Designing a nanobody against an anti-sigma factor antagonist

A tryptophan on a helix is the most distinctive residue of this binding site, with a lysine, a leucine and an aspartate following along the helix and a histidine nearby. The target is an anti-sigma factor antagonist from Streptosporangiaceae, and the binder is a nanobody. Every structure and binding effect described here is a computed prediction, not a measurement.

Target sequence: MAELHISTEPITSDAGDGGSSGSLGVVTVRGTLDFITHEAASELFDKAFAQYGPHLVMDLLGLDFLDSRATGLLVSCWKRALDEGGWLALVAVEKGAARALWITGLASHVPVFPTVEAALAAAPPRAPQ

Starting nanobody: QVQLVESGGGLVQAGGSLRLSCAASGSIGKILMMGWYRQAPGKERELVAAIYSNGYTKYADSVKGRFTISRDNAKNTVYLQMNSLKPEDTAVYYCNFLLDDDSGSEFGFSSYWGKGTPVTVSS

A model of the two together, with the target as the first chain:
């Protein structure tokens, strides 16, 4: 069954947050992200952008499947983050369900990390603007 | 028609410095990323450094602390300052521009490469 589950969580830090005052959201994506589910995913990603601005970490470790159309949706999100002055990173591993990121060459351009913790550590300071 | 022109390569002694430049000619639209790759004889091309349109930078571990990527958006130019050069930095260096392209690409971007500029670091 092609199911999709998406949740978002804010990142809160009391360690000075690296000097950033902006918010960052972690979007966890589980199940199947494909041409059947991609419109629902797009709507939920739009909500994450509205809530956290263009500073997102998309955790794909829980994916079961990712097709090329849904990979294009991830590219669109990344371009949006750049356009809005933010930052978007993906969390995935090459041997996982998101291997399409490497086959398409996307992992060479979009920041990809093996864990959410690594992505958060690499996030640039978020300006108040 | 985008053409990328690298300059600044050459022969340098170990411990020396070089600054590479790469400028895009023509109407290039929106730049998503500019980067430097290198390829030594018998090896695969590898990322050296990249700078994204939002200012985020990424470096290969082997060059962190020695190389600095920068850009001049008004001139559509990317730079690579290479300090403390080592013989293992010897390679042909290629610049790469990633452009936002809604036509002809499944993912909506197009990658352009320069012809390369040789860098030789003598011991």
């Amino acid at each position: 069954m092609a199911e999709l589950h998406i949740s978002t969580e804010p990142i809160t830090s009391d360690a000075g947050d690296g000097g950033s005052s902006g918010s960052l959201g972690v979007v966890t994506v589980r199940g199947t992200l494909d041409f059947i589910t991609h419109e629902a995913a797009s709507e939920l990603f739009d909500k994450a952008f509205a809530q956290y601005g263009p500073h997102l970490v998309m955790d794909l470790l829980g994916l079961d499947f990712l097709d090329s159309r849904a990979t294009g949706l991830l590219v669109s999100c990344w371009k949006r983050a750049l356009d809005e002055g933010g930052w978007l990173a993906l969390v995935a591993v090459e041997k996982g369900a998101a291997r399409a990121l490497w086959i398409t060459g996307l992992a060479s351009h979009v920041p990809v990390f093996p864990t959410v913790e690594a992505a958060l550590a690499a996030a640039p300071p978020r300006a108040p603007q | 028609q985008v053409q990328l022109v690298e300059s600044g390569g050459g022969l340098v002694q170990a411990g020396g410095s070089l600054r590479l430049s790469c400028a895009a000619s023509g109407s290039i639209g929106k730049i998503l990323m500019m980067g430097w790759y290198r390829q030594a004889p018998g090896k695969e091309r590898e990322l050296v450094a990249a700078i994204y349109s939002n200012g985020y930078t990424k470096y290969a571990d082997s060059v962190k602390g020695r190389f600095t990527i920068s850009r001049d958006n008004a001139k559509n130019t990317v730079y690579l300052q290479m300090n403390s050069l080592k013989p293992e930095d010897t390679a042909v260096y290629y610049c790469n521009f990633l452009l936002d392209d809604d036509s002809g690409s499944e993912f909506g971007f197009s990658s352009y490469w320069g012809k390369g500029t040789p860098v030789t670091v003598s011991s």

Numbering is sequential along each chain and follows no antibody scheme. At the start, the binder's CDR1 loop lies against target Trp78, Lys79, Leu82 and Asp83. CDR2 shares that helix and reaches target Gly86, Trp87 and His109, while CDR3 spreads from Lys79 and His109 toward Ser68. Each trial mutates the running best, and only improvements are carried forward.

Trial 1 makes S53M in CDR2, where the serine only grazes target Leu82. Predicted affinity following this mutation turns out lower. The variant cannot be placed on the target reliably, so its contacts offer no explanation.

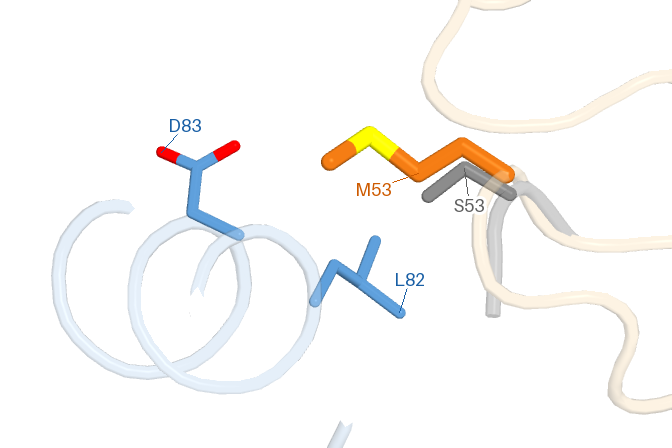
S53M beside target Leu82 and Asp83, with the old side chain in gray, the new one in orange and target residues in blue. Only one of the repeated predictions is pictured each time, with dashes for its possible hydrogen bonds; the text follows the consensus of the predictions, so the two can differ.

Trial 2 makes L32W in CDR1, replacing a leucine that rests against target Trp78, Lys79 and Leu82. The binder's modelled hold is neither appreciably tighter nor looser, so the leucine stays. Tryptophan keeps those partners and adds target Asp83, a reminder that touching more of the target need not improve a design.

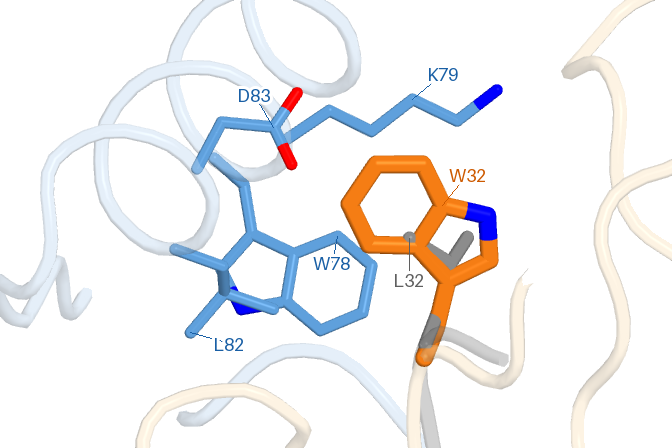
L32W with target Trp78, Lys79, Leu82 and Asp83.

Trial 3 is K30A+E106H. Binder Lys30 in CDR1 forms a salt bridge with target Asp83, and Glu106 in CDR3 hydrogen-bonds to target Ser68. Per the model, binding moves downward relative to the running best. No dependable pose emerges. Alanine cannot form the salt bridge, a plausible cost, but the histidine may contribute too.

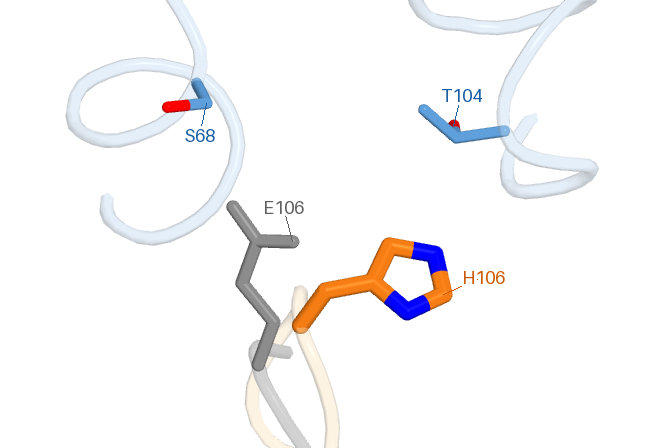
E106H with target Ser68 and Thr104.

Trial 4, S53K+Y56F, changes two CDR2 residues: the serine at the edge of target Leu82, and a tyrosine lying against target Trp87. Computed affinity turns out lower, and the placement is uncertain. The pair adds a positive charge and removes a hydroxyl, and either could be responsible.

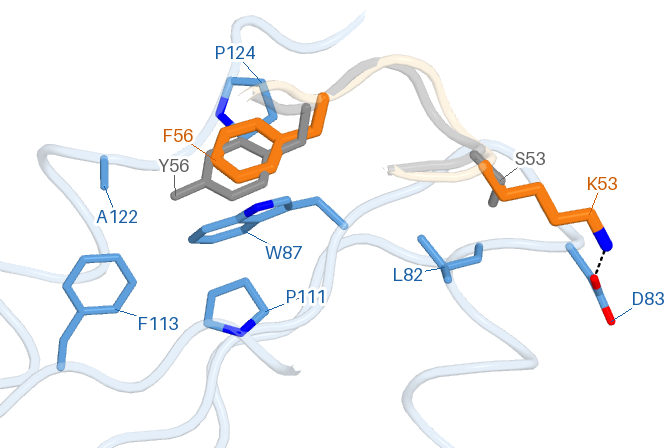
S53K+Y56F with target residues including Leu82, Asp83, Trp87 and Pro124.

Trial 5 is L32E+G108D. Binder Leu32 covers target Trp78, Lys79 and Leu82, while the backbone of Gly108 in CDR3 hydrogen-bonds to that same lysine. The predicted hold is looser, with no trustworthy pose. Acids near a lysine can look attractive, but burying a carboxylate among hydrophobic groups is costly, and replacing glycine restricts the backbone. Either effect may be at work.

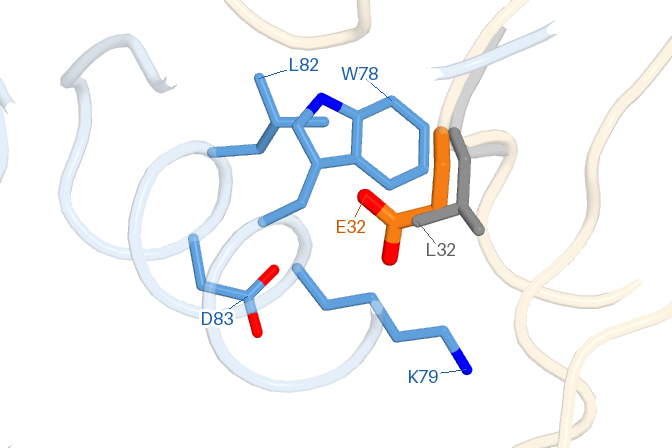
L32E with target Trp78, Lys79, Leu82 and Asp83.

Trial 6, L32Y+M33F, changes the same leucine and its CDR1 neighbor, a methionine in marginal contact with target His109. Modelled binding moves upward, and this design becomes the running best. Tyr32 lies against target Lys79, Leu82 and Asp83, giving up Trp78 but hydrogen-bonding to the aspartate. Phe33 packs against target His109, which also gains a hydrogen bond from binder Asn96. A ring tipped with a hydroxyl probably suits a hydrophobic patch that ends in an acid, and phenylalanine offers the histidine a flat face. Neither mutation can be credited alone.

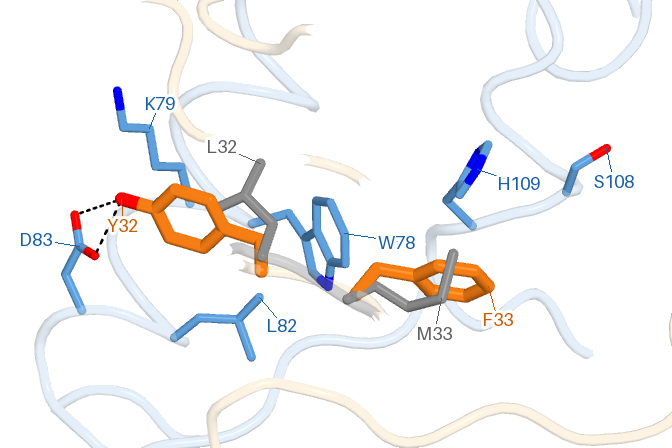
L32Y+M33F with target Trp78, Lys79, Leu82, Asp83, Ser108 and His109.

Trial 7 makes S53G, removing the small side chain that brushes target Leu82. Predicted affinity turns out lower. The glycine makes no consistent contact, but so little contact is lost that this hardly explains the result. Added flexibility in CDR2 is one possibility.

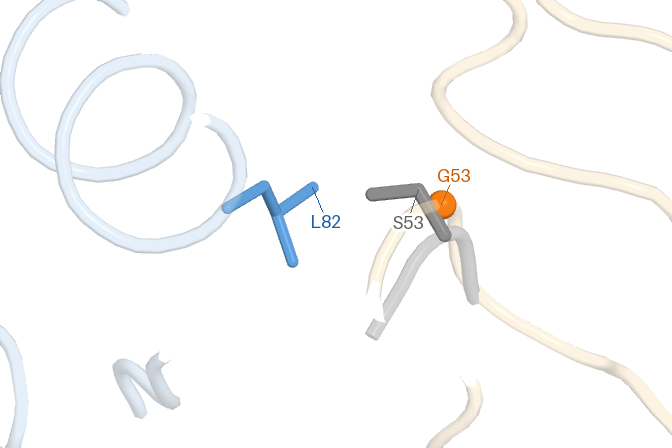
S53G beside target Leu82.

Trial 8 is F33E+N54W. Binder Phe33 sits against target His109, while Asn54 in CDR2 touches target Leu82 and hydrogen-bonds to the backbone of Gly86. The computed hold is far looser, and the binder finds no reliable position. The pair removes both an aromatic face and a hydrogen-bonding amide, and this trial alone cannot divide the cost between them.

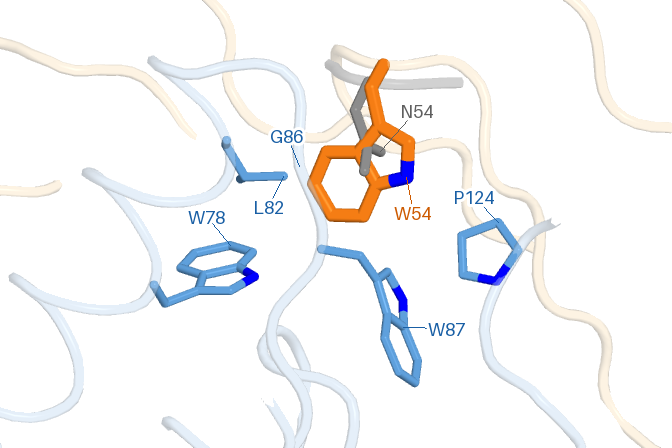
N54W, laid onto the earlier design's pose, with target Trp78, Leu82, Gly86, Trp87 and Pro124.

Trial 9, S53Y+L98N, alters the serine near target Leu82 and a CDR3 leucine that packs against target Trp78 and His109. Per the model, binding moves sharply downward. The resulting pose is uncertain. Asparagine is close to leucine in size but polar, so it may be a poor partner for those rings, though the bulky tyrosine could also matter.

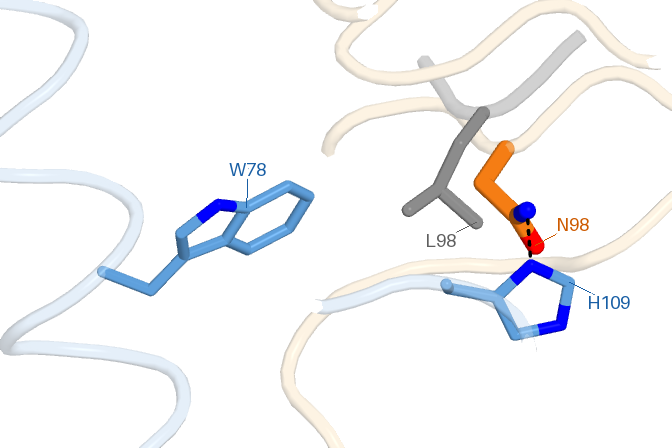
L98N with target Trp78 and His109.

Trial 10 is Y52R+D100F. In the running best, Tyr52 of CDR2 contacts target Trp78, Leu82 and Pro111 and hydrogen-bonds to the backbone of His109. Binder Asp100 in CDR3 forms a salt bridge with target Lys79. Predicted affinity turns out much lower, with no credible pose to inspect. Putting a charge in a largely hydrophobic spot and depriving the lysine of its partner are both likely costs.

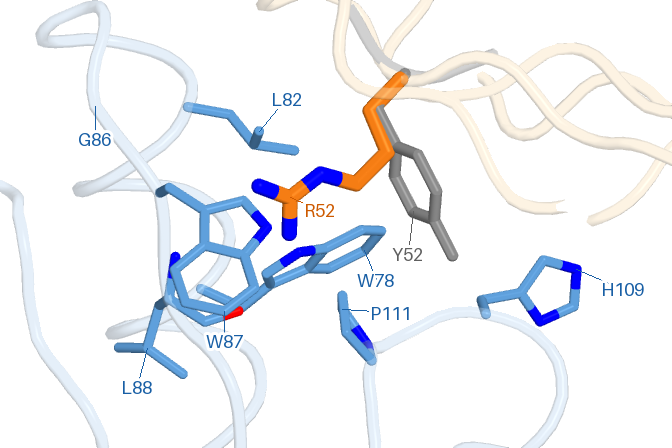
Y52R, laid onto the earlier design's pose, with target residues including Trp78, Leu82, His109 and Pro111.

Trial 11, Y52L+G108K, replaces the same tyrosine along with binder Gly108, which now only skims target Lys79. The modelled hold is far looser, and the new contacts cannot be assigned with confidence. Leucine is hydrophobic but lacks the ring and the hydrogen-bonding hydroxyl, while the added lysine may repel target Lys79. Either could account for the loss.

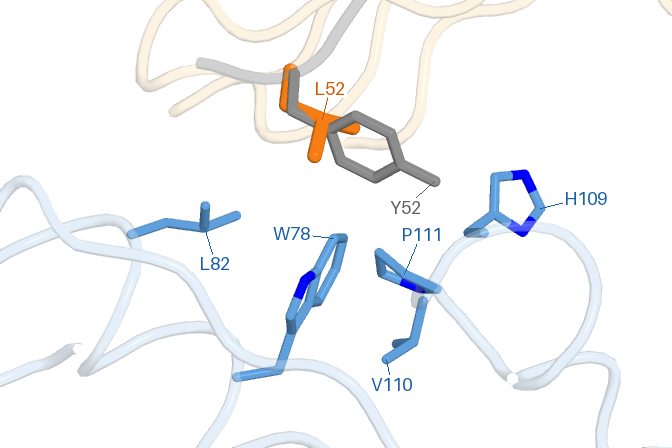
Y52L with target Trp78, Leu82, His109, Val110 and Pro111.

Trial 12 makes N54W alone, at the asparagine that meets target Leu82 and the Gly86 backbone. Computed binding moves steeply downward, again without a dependable pose. This mutation is therefore enough for a large loss, and trial 8 tells us little about F33E. The likely reason is that a compact amide can approach the target's loop and bond to it where a bulky indole cannot.

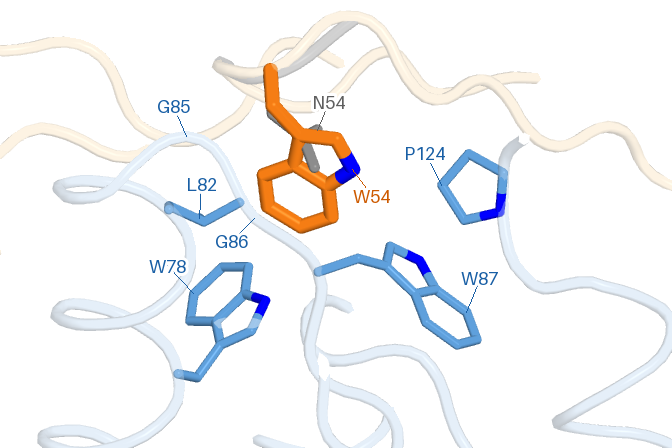
N54W, laid onto the earlier design's pose, with target Trp78, Leu82, Gly85, Gly86, Trp87 and Pro124.

Trial 13, F33Y+D100S, changes the ring against target His109 and the aspartate paired with target Lys79. Predicted affinity turns out lower. The binding geometry is unresolved. Serine cannot replace the aspartate's charge, and the tyrosine's hydroxyl may carry a cost of its own.

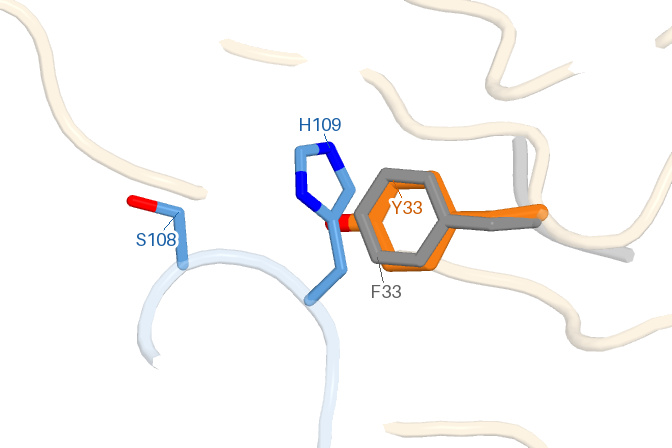
F33Y with target Ser108 and His109.

Trial 14 makes E106D, shortening a CDR3 glutamate that now has only a glancing contact with target Arg69. The expected hold is essentially neither tighter nor looser, and the glutamate stays. The aspartate just reaches target Gly72. Both acids seem too peripheral for their length to matter.

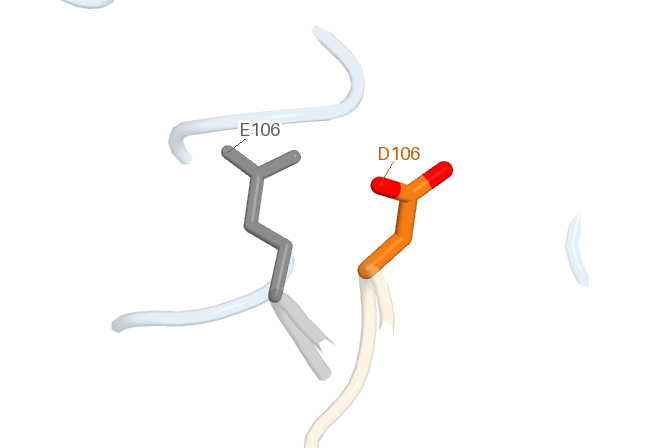
E106D, with the old binder laid onto the new pose and no target residue close enough to draw.

Trial 15 is F33Y+F109G. Binder Phe33 meets target His109, and binder Phe109 in CDR3 rests on target Val75 and Lys79. Per the model, binding moves downward. Tyr33 still packs against the histidine, but Gly109 scarcely reaches Lys79, and binder Phe107 also loses its contact with Val75. Uncovering that valine is a reasonable explanation, although F33Y appears in two losing pairs and cannot be cleared.

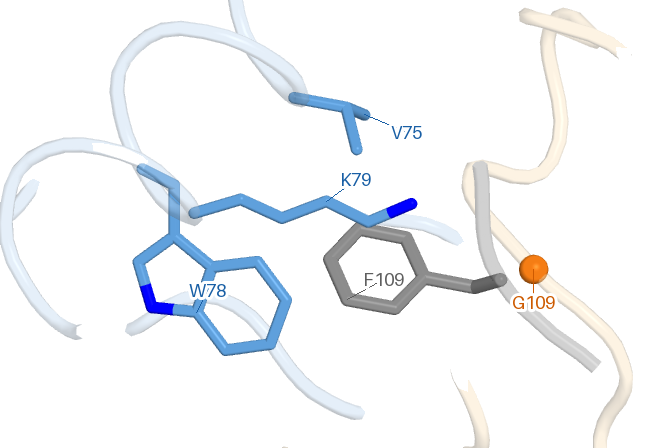
F109G with target Val75, Trp78 and Lys79.

Trial 16 is Y32V+Y56M. Binder Tyr32 spans target Lys79, Leu82 and Asp83, hydrogen-bonding to the aspartate, and binder Tyr56 lies against target Trp87 and Pro124. Computed affinity turns out much lower, and no convincing pose is found. Valine is probably too short to cover the same patch, and methionine lacks a flat ring, but their effects are not separated.

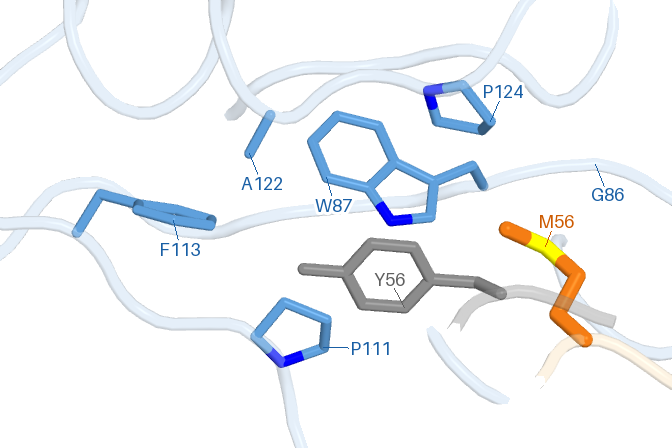
Y56M with target Gly86, Trp87, Pro111, Phe113, Ala122 and Pro124.

Trial 17 makes Y56W, at the same tyrosine beside target Trp87 and Pro124. The predicted hold is tighter, and Trp56 joins Tyr32 and Phe33 in the running best. It keeps both partners, adds target Pro111 and Phe113, and hydrogen-bonds to the backbone of Ala122. Here the gain belongs to one mutation. The larger ring probably fills this aromatic, proline-rich patch better while offering its NH to a backbone carbonyl.

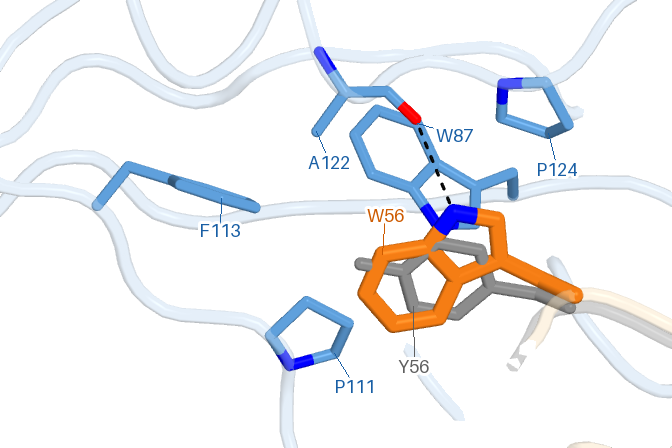
Y56W with target Trp87, Pro111, Phe113, Ala122 and Pro124.

Trial 18 is S53M+F109L. Binder Ser53 still grazes target Leu82, and binder Phe109 now contacts target Val75, Trp78 and Lys79. Modelled binding moves strongly upward, and both mutations are kept. Met53 packs against target Leu82 and Asp83, while Leu109 retains Val75 and Lys79. Elsewhere, binder Lys30 gains packing against target Asp83, Tyr32 reaches target Trp78, and the Gly108 backbone again hydrogen-bonds to target Lys79. Perhaps the smaller leucine lets the loops settle more closely on the helix. Recall that S53M alone is unfavorable in the starting design. Its effect may depend on the surrounding mutations, or F109L may supply the gain, and these trials cannot say which.

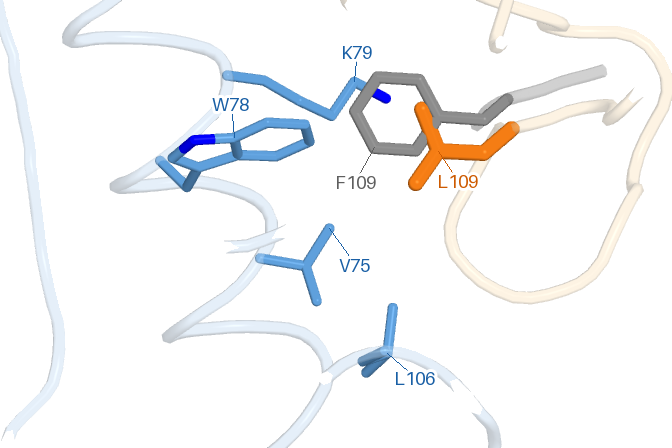
F109L with target Val75, Trp78, Lys79 and Leu106.

The best design overall is L32Y+M33F+S53M+Y56W+F109L. It is predicted to bind far better than the start, and its interface is modelled with confidence.

Final nanobody: QVQLVESGGGLVQAGGSLRLSCAASGSIGKIYFMGWYRQAPGKERELVAAIYMNGWTKYADSVKGRFTISRDNAKNTVYLQMNSLKPEDTAVYYCNFLLDDDSGSEFGLSSYWGKGTPVTVSS

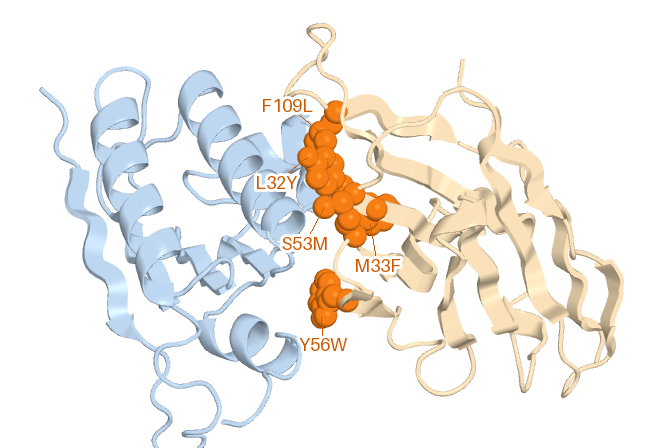
The whole final complex, with the target in pale blue, the binder in pale orange and side chains that differ from the start as orange spheres.

The predictions favor a binder that covers the target helix from Val75 to Asp83 with hydrophobic side chains and gives its charges polar partners. On the binder, that means a tyrosine at 32 bonding to target Asp83, with Lys30 and Asp100 forming salt bridges to target Asp83 and Lys79 respectively. Binder Phe107 and Leu109 cover target Val75, and the CDR3 backbone also bonds to Lys79. Methionine at 53 is favored only as tested alongside Leu109 in the improved design.

Around target Trp78 and His109, the favored binder residues are aromatic Phe33 and Tyr52, aliphatic Leu98 and hydrogen-bonding Asn96. Toward the target's loops, the predictions prefer a small amide at 54 and a tryptophan at 56, each bonding to backbone. Position 106 accepts either acid.

The clearest things to avoid are tryptophan at 54 and glycine at 53, each unfavorable on its own. Paired mutations argue more tentatively against charges at 32, 33, 52, 53 or 108, against removing the salt bridges, and against stripping hydrophobic surface from 56, 98 or 109. A larger side chain is predicted to help most clearly where it both extends the packing and finds a hydrogen-bond partner.